# Side-chain replacements in a minibinder for usherin

The target was a fibronectin type-III domain of human usherin, a protein needed for hearing and vision.

Target sequence: PPPRGQVQSSSAINLSWSPPDSPNAHWLTYSLLRDGFEIYTTEDQYPYSIQYFLDTDLLPYTKYSYYIETTNVHGSTRSVAVTYKTKPG

Starting 68-residue binder: MSLAVLEHNVSGLRDFIENVDEQNLEGYASIDVENEKGEDIELSAAQARVEFAELDARLKAVRAARGQ

Predicted structure:
């Protein structure tokens, strides 16, 4: 699933995402990408949890596109991308 | 599109629409979905609702045909 965004302010977006439906691996690595650039990476292991990241220092009234890349020992998958617009300043 | 892509799109669209409704993000959010050619197409919230209705119905029909 794609990262859910809460547009917190003109300069911040609060992101969260759920583990995949079929986590058949011991370890998962998540990469959060913004506009194609990795801005955060974290790891999780069973039992998996919802992950959170507050993206700060963003420009006002500006669109940012996010997706999650999930990696295990067998390979990587990416979520659909979602775009959120910060509030006016 | 493949069943896996269809399921992926429907799941993403459902979650996106729910989030838009909860957070009042109309005009502040959009989602990319994969089309038949494997290309990402950006949809507004209004477009996402239309696409979800179409793809969800398609997914339900495919599952019904497979006895699921």
């Amino acid at each position: 699933p794609p990262p859910r965004g809460q547009v917190q302010s003109s300069s911040a977006i609060n992101l969260s995402w759920s583990p995949p439906d079929s986590p058949n691996a011991h370890w998962l690595t998540y990469s959060l990408l913004r506009d194609g650039f990795e801005i955060y990476t974290t790891e999780d292991q069973y039992p998996y949890s919802i992950q959170y990241f507050l993206d700060t220092d963003l420009l006002p009234y500006t669109k940012y596109s996010y997706y999650i890349e999930t990696t295990n020992v067998h390979g990587s998958t990416r979520s659909v991308a979602v775009t959120y617009k910060t509030k006016p300043g | 599109m493949s069943l896996a892509v269809l399921e992926h799109n429907v799941s993403g669209l459902r979650d996106f629409i729910e989030n838009v409704d909860e957070q009042n993000l109309e005009g502040y959010a959009s989602i990319d979905v994969e089309n038949e050619k494997g290309e990402d197409i950006e949809l507004s919230a209004a477009q996402a609702r239309v696409e979800f209705a179409e793809l969800d119905a398609r997914l339900k029909a495919v599952r019904a045909a497979r006895g699921q």

The site spanned target residues Pro1 to Val7 and Val80 to Pro88. The binder's first helix lay across target Arg4, while its first strand and the preceding loop paired with the backbone of target Ala81, Thr83 and Lys85.

All structures and binding effects here were predicted by computation, not measured in a laboratory. Each mutant placed replacements in the parent, the best binder up to that point.

## A29H

Binder Ala29, in the first strand, rested against target Tyr84. Histidine weakened predicted binding. The mutant could not be placed reliably, perhaps because the ring needed more room than a methyl group.

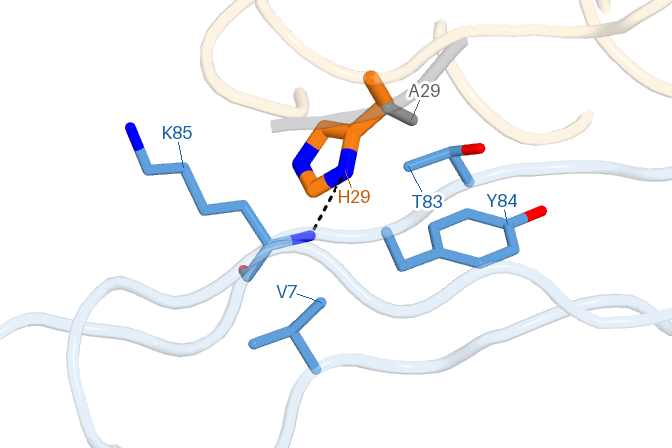
A29H near target Tyr84, with the old side chain gray, the new one orange and target residues blue. Here and below, any dashes link polar atoms that lie close in one sampled model; only those that persist from model to model count as bonds in the text.

## D15Y

Binder Asp15, in the first helix, formed a salt bridge with target Arg4. Tyrosine was expected to hurt greatly. No dependable complex emerged, plausibly because a neutral ring could not replace the charge pair.

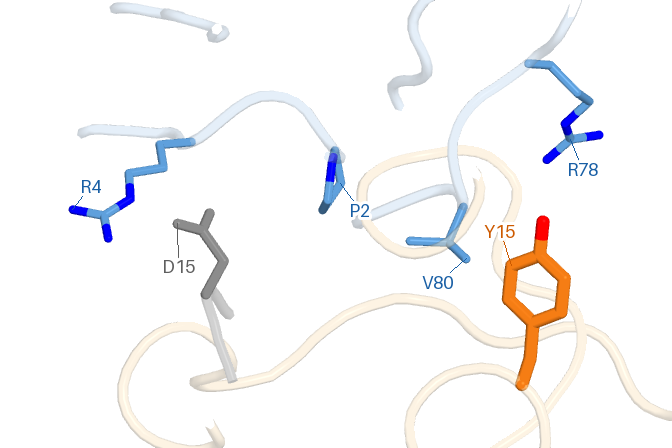
D15Y overlaid on the parent's pose, near target Pro2, Arg4 and Val80.

## D15L, Q23F and E42D

Binder Asp15 and Gln23 met target Arg4 and Gln6, respectively, while second-strand Glu42 grazed target Thr83. Predicted binding was far weaker, and the mutant's placement uncertain. Losing the salt bridge was one likely cause among three simultaneous changes.

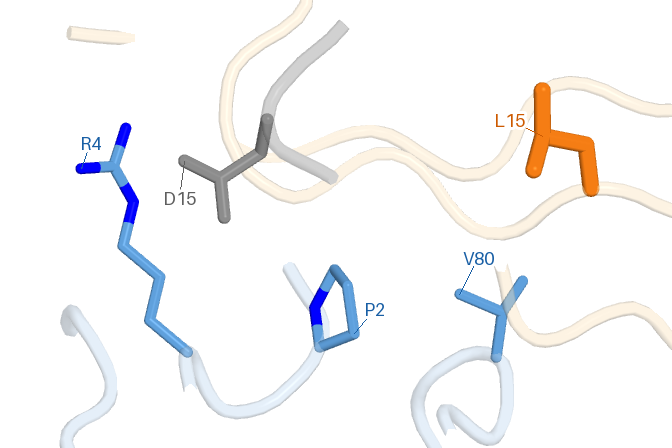
D15L overlaid on the parent's pose, near target Pro2, Arg4 and Val80.

## D32T

Binder Asp32, in the first strand, lay against target Ala81 and shared a backbone hydrogen bond with it. Threonine was expected to help, and this mutant became the parent.

The backbone bond persisted, binder Asp15 reached target Pro2, and binder Asn19 gained a hydrogen bond to target Tyr84. Threonine favors extended backbones more than aspartate does, so it may have steadied the strand.

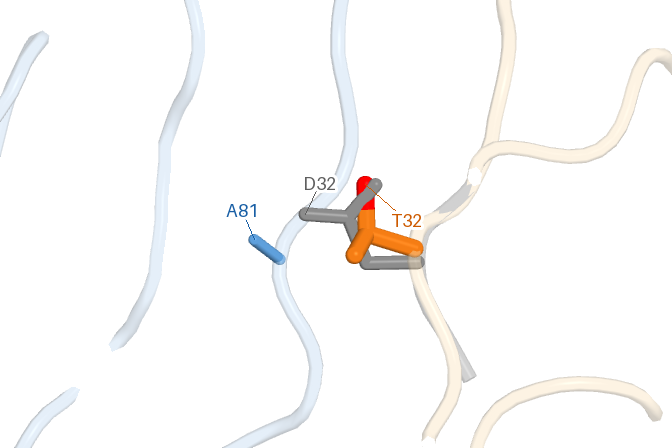
D32T beside target Ala81.

## L25N, Y28M and Q47E

In the binder's loop, Leu25 touched target Val7 and Tyr84, and Tyr28 lay along target Lys85 and Lys87. Second-helix Gln47 had no lasting contact. The combination weakened predicted binding.

Binder Asn25 traded leucine's contacts for a hydrogen bond to the backbone of target Gly5. Binder Met28 kept a backbone bond to target Lys85 and reached Val7, but left Lys87. Lost nonpolar packing may have outweighed the gains.

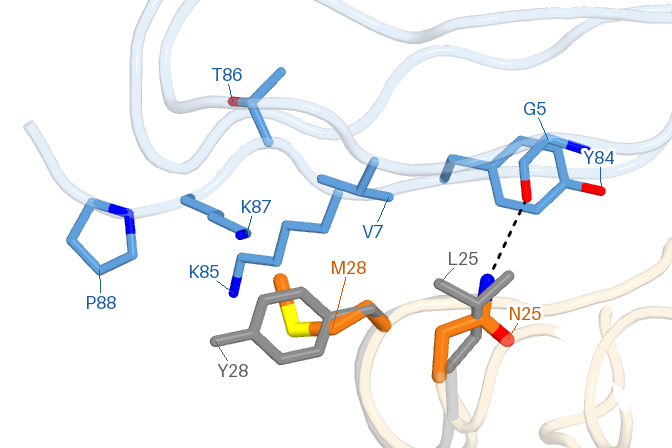
L25N and Y28M near target Gly5, Val7, Tyr84, Lys85 and Lys87.

## G12D

Binder Gly12, in the first helix, only brushed target Pro2 and Val80. Predicted binding was stronger with aspartate, which was carried forward.

The new side chain settled against target Val80, although binder His8 lost target Ser79 and Val80, and binder Asp15 lost target Pro2. The contacts alone gave no clear explanation, but replacing flexible glycine may have firmed the helix.

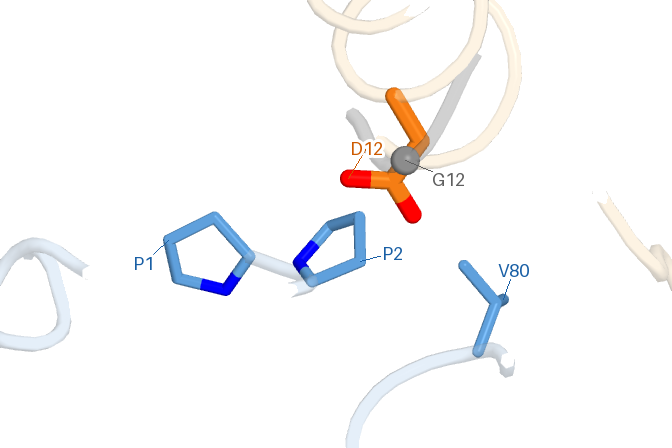
G12D near target Pro1, Pro2 and Val80.

## D15Y, G27E and A29L

Binder Asp15 paired with target Arg4, binder Gly27 skimmed target Lys85 from the loop, and binder Ala29 touched target Tyr84. Together, the replacements were expected to hurt severely. No reliable arrangement was found, possibly reflecting both lost charge at position 15 and crowding at 29.

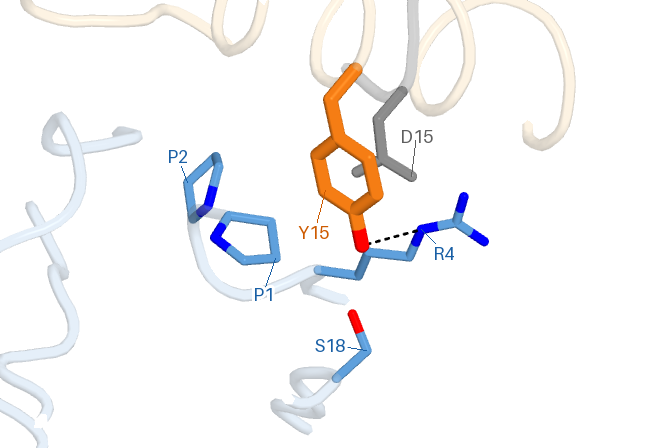
D15Y near target Pro1, Pro2 and Arg4.

## Q23E, E36D and K37G

Binder Gln23, late in the first helix, leaned on target Gln6, while binder loop residues Glu36 and Lys37 had no persistent target partner. Predicted binding strengthened, and all three replacements entered the parent.

Binder Glu23 still touched target Gln6, and the other two stayed uninvolved, leaving the gain unexplained by contacts. A more negative binder might have suited a site bearing arginine and lysines.

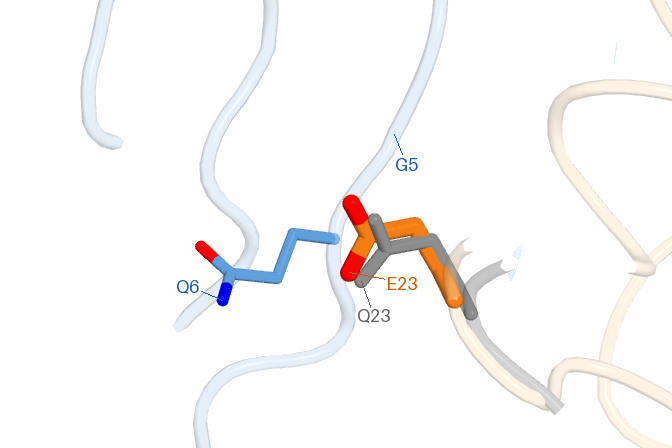
Q23E beside target Gly5 and Gln6.

## D15N, N19D and Y28G

Binder Asp15 and Asn19 both met target Arg4, with the asparagine also hydrogen-bonding to target Tyr84 and the Gly5 backbone. Binder Tyr28 touched target Lys85 and Lys87. Predicted binding fell sharply, leaving no trustworthy pose. Moving the charge one helical turn may have disrupted the polar network, and glycine may have loosened the loop.

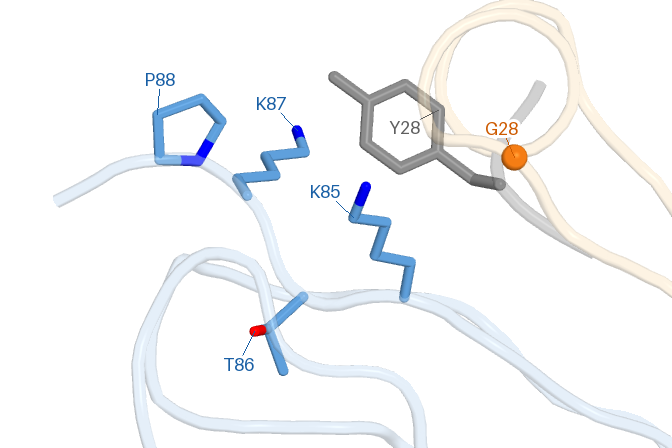
Y28G near target Lys85 and Lys87.

## Y28L

Binder Tyr28, lying against target Lys85 and Lys87, was next replaced alone. Leucine made predicted binding much weaker. The geometry was unresolved, but a shorter, branched, nonpolar side chain may have fitted the lysines poorly.

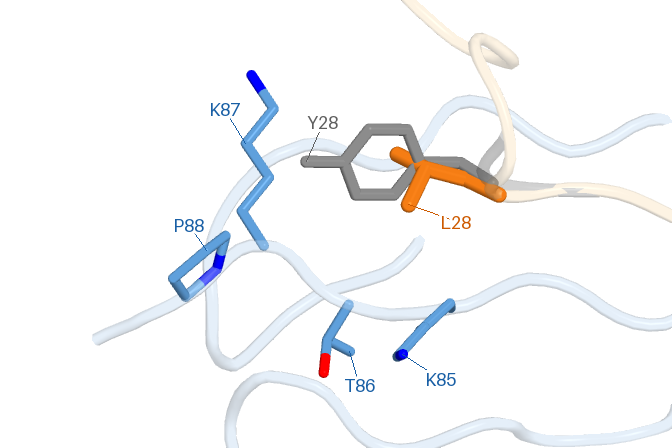
Y28L near target Lys85, Thr86 and Lys87.

## E23N, L25I and E42R

Binder Glu23 contacted target Gln6, binder Leu25 met target Val7 and Tyr84, and binder Glu42 scarcely reached target Thr83. These replacements were expected to hurt.

Positions 23 and 25 kept their partners, and binder Asn23 added a hydrogen bond to the backbone of target Gly5. Binder Arg42 pressed against target Thr83 but approached the positive target Lys63, while binder Asp15 lost packing against target Arg4. Charge repulsion was a plausible contributor.

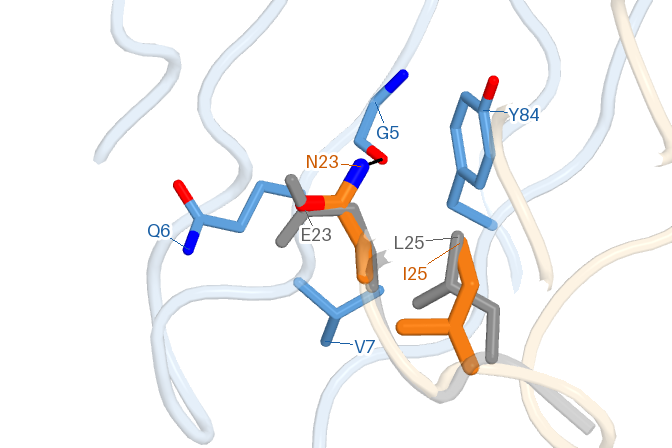
E23N and L25I near target Gly5, Gln6, Val7 and Tyr84.

## N19L, E23D and A29K

Binder Asn19 linked target Arg4, Gly5 and Tyr84, while binder Glu23 and Ala29 touched target Gln6 and Tyr84, respectively. Predicted binding was far weaker, with no credible placement. Leucine could not supply asparagine's side-chain hydrogen bonds, and lysine may have overfilled position 29.

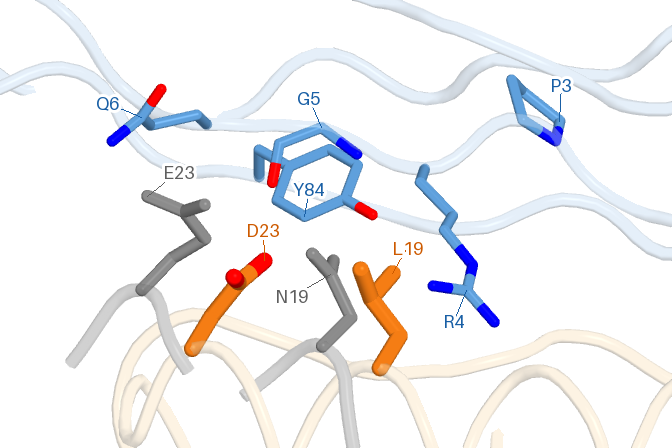
N19L and E23D near target Arg4, Gly5, Gln6 and Tyr84.

## L6I, E23F and G67S

Binder Glu23 sat against target Gln6, whereas binder Leu6, in the first helix, and Gly67, in the tail, lacked regular target contacts. The mutant was expected to bind more weakly. Phenylalanine kept the same partner and the others gained none, so contacts offered no explanation, though lost negative charge may have mattered.

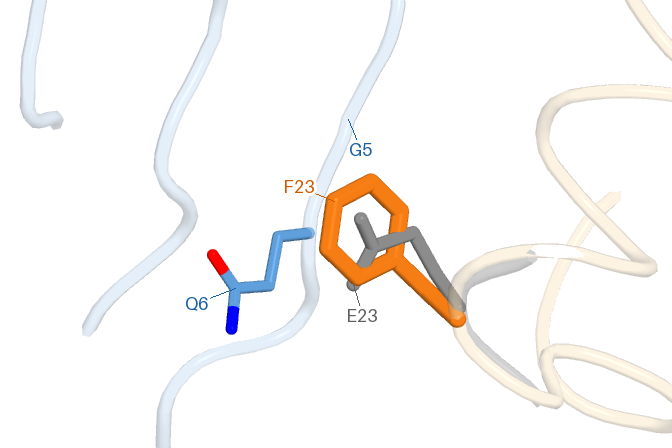
E23F beside target Gly5 and Gln6.

## I31V

Binder Ile31, in the first strand, spanned target Val80 and Val82. Valine, just one carbon smaller, was expected to hurt greatly.

It retained only target Val82, although binder Asp12 gained a contact with target Pro2. Isoleucine's extra reach probably completed a hydrophobic patch.

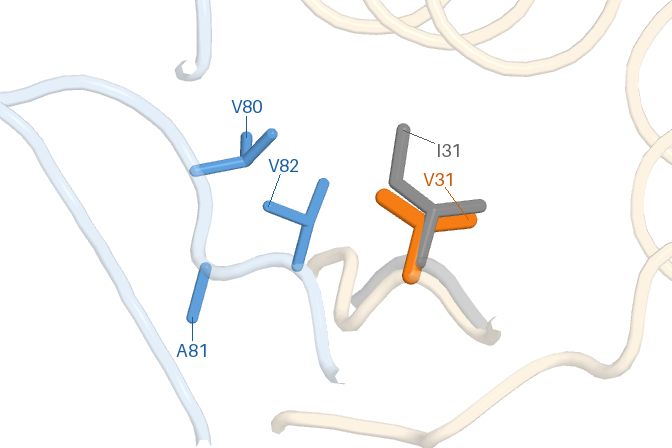
I31V near target Val80, Ala81 and Val82.

## T32K

Binder Thr32 shared a backbone hydrogen bond with target Ala81. Lysine left predicted binding about the same, so the parent kept threonine.

The bond survived, and binder Glu42 gained a hydrogen bond to target Thr83. Backbone pairing apparently mattered most here, with both residues suiting the strand better than aspartate.

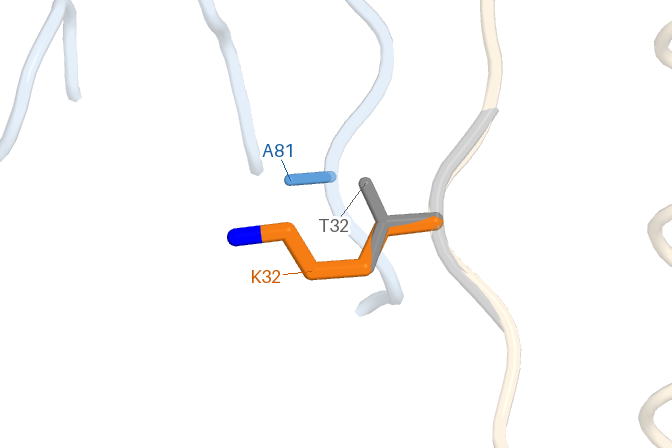
T32K beside target Ala81.

## D15W

Binder Asp15 both touched target Arg4 and paired with its charge. With tryptophan, predicted binding dropped steeply.

The ring contacted target Pro2, Pro3 and Arg4, but the salt bridge vanished. Binder Glu18 also lost its bridge, and binder Asn19 lost target Arg4 and Gly5. The bulky ring seemed to disturb the whole polar network.

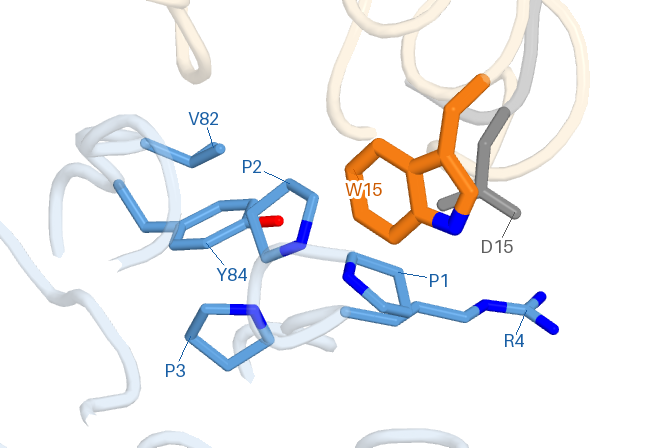
D15W near target Pro2, Pro3 and Arg4.

## Y28R

Binder Tyr28 rested on target Lys85 and Lys87, with a backbone bond to the former. Arginine was expected to make little difference, and tyrosine stayed.

Arginine kept that bond, touched target Val7 and Lys87, and hydrogen-bonded to the backbone of target Lys85 and Thr86. Its length and polar tip may have compensated for the ring where leucine could not.

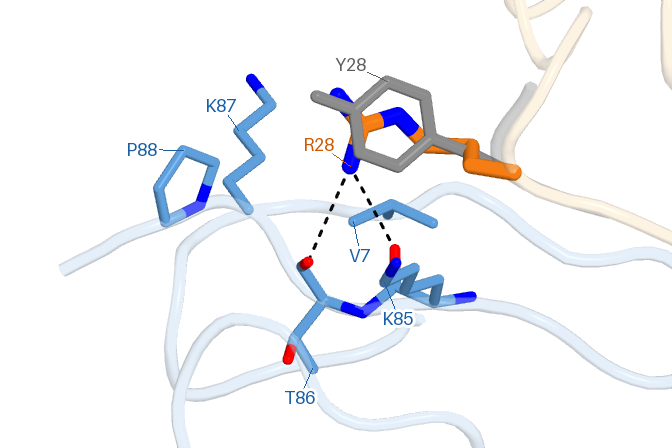
Y28R near target Val7, Lys85, Thr86 and Lys87.

## D12N

Binder Asp12 sat against target Val80. Predicted binding was essentially unchanged with asparagine, and the parent was retained.

That contact remained, though binder Asp15 lost packing against target Arg4. The earlier gain at position 12 therefore probably owed little to charge.

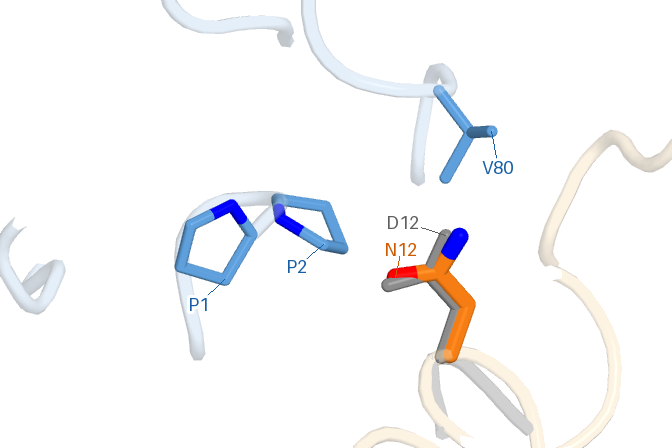
D12N near target Pro1, Pro2 and Val80.

## The resulting design

The best design carried G12D, Q23E, D32T, E36D and K37G. Its predicted binding was far stronger than the starting binder's, and its interface was modelled with confidence.

Final sequence: MSLAVLEHNVSDLRDFIENVDEENLEGYASITVENDGGEDIELSAAQARVEFAELDARLKAVRAARGQ

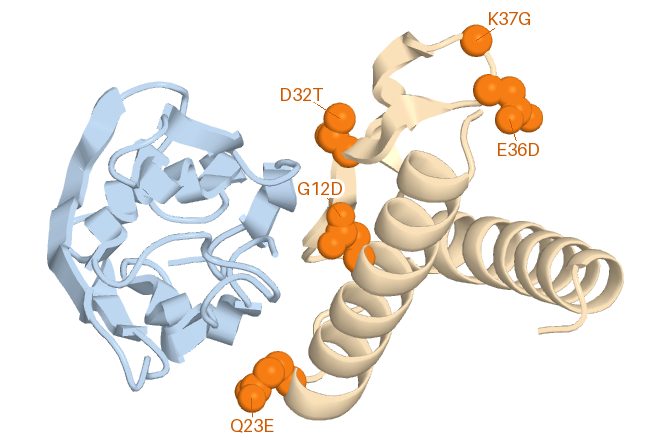
The whole final complex, with the target pale blue, the binder pale orange and side chains differing from the start as orange spheres.

## What this target wanted from a binder

On the binder's first helix, the predictions favored acidic Asp15, Glu18 and Glu22 around target Arg4, with binder Asn19 hydrogen-bonding to target Gly5 and Tyr84. Every mutant that lost Asp15 was expected to bind far more weakly. Aspartate or asparagine suited position 12, while glutamate at 23 was supported only in combination with other replacements.

Along the binder's loop and strand, the predictions favored backbone pairing through positions 28, 30 and 32, supported by nonpolar Leu25, small Ala29 and the full length of Ile31. Position 28 accepted long, polar-tipped tyrosine or arginine, and position 32 accepted threonine or lysine.

The predictions argued against aromatic rings at binder position 15, leucine at 28, bulk at 29 and valine at 31. More tentatively, they disfavored a polar residue at 25 and positive charge at 42, near target Lys63.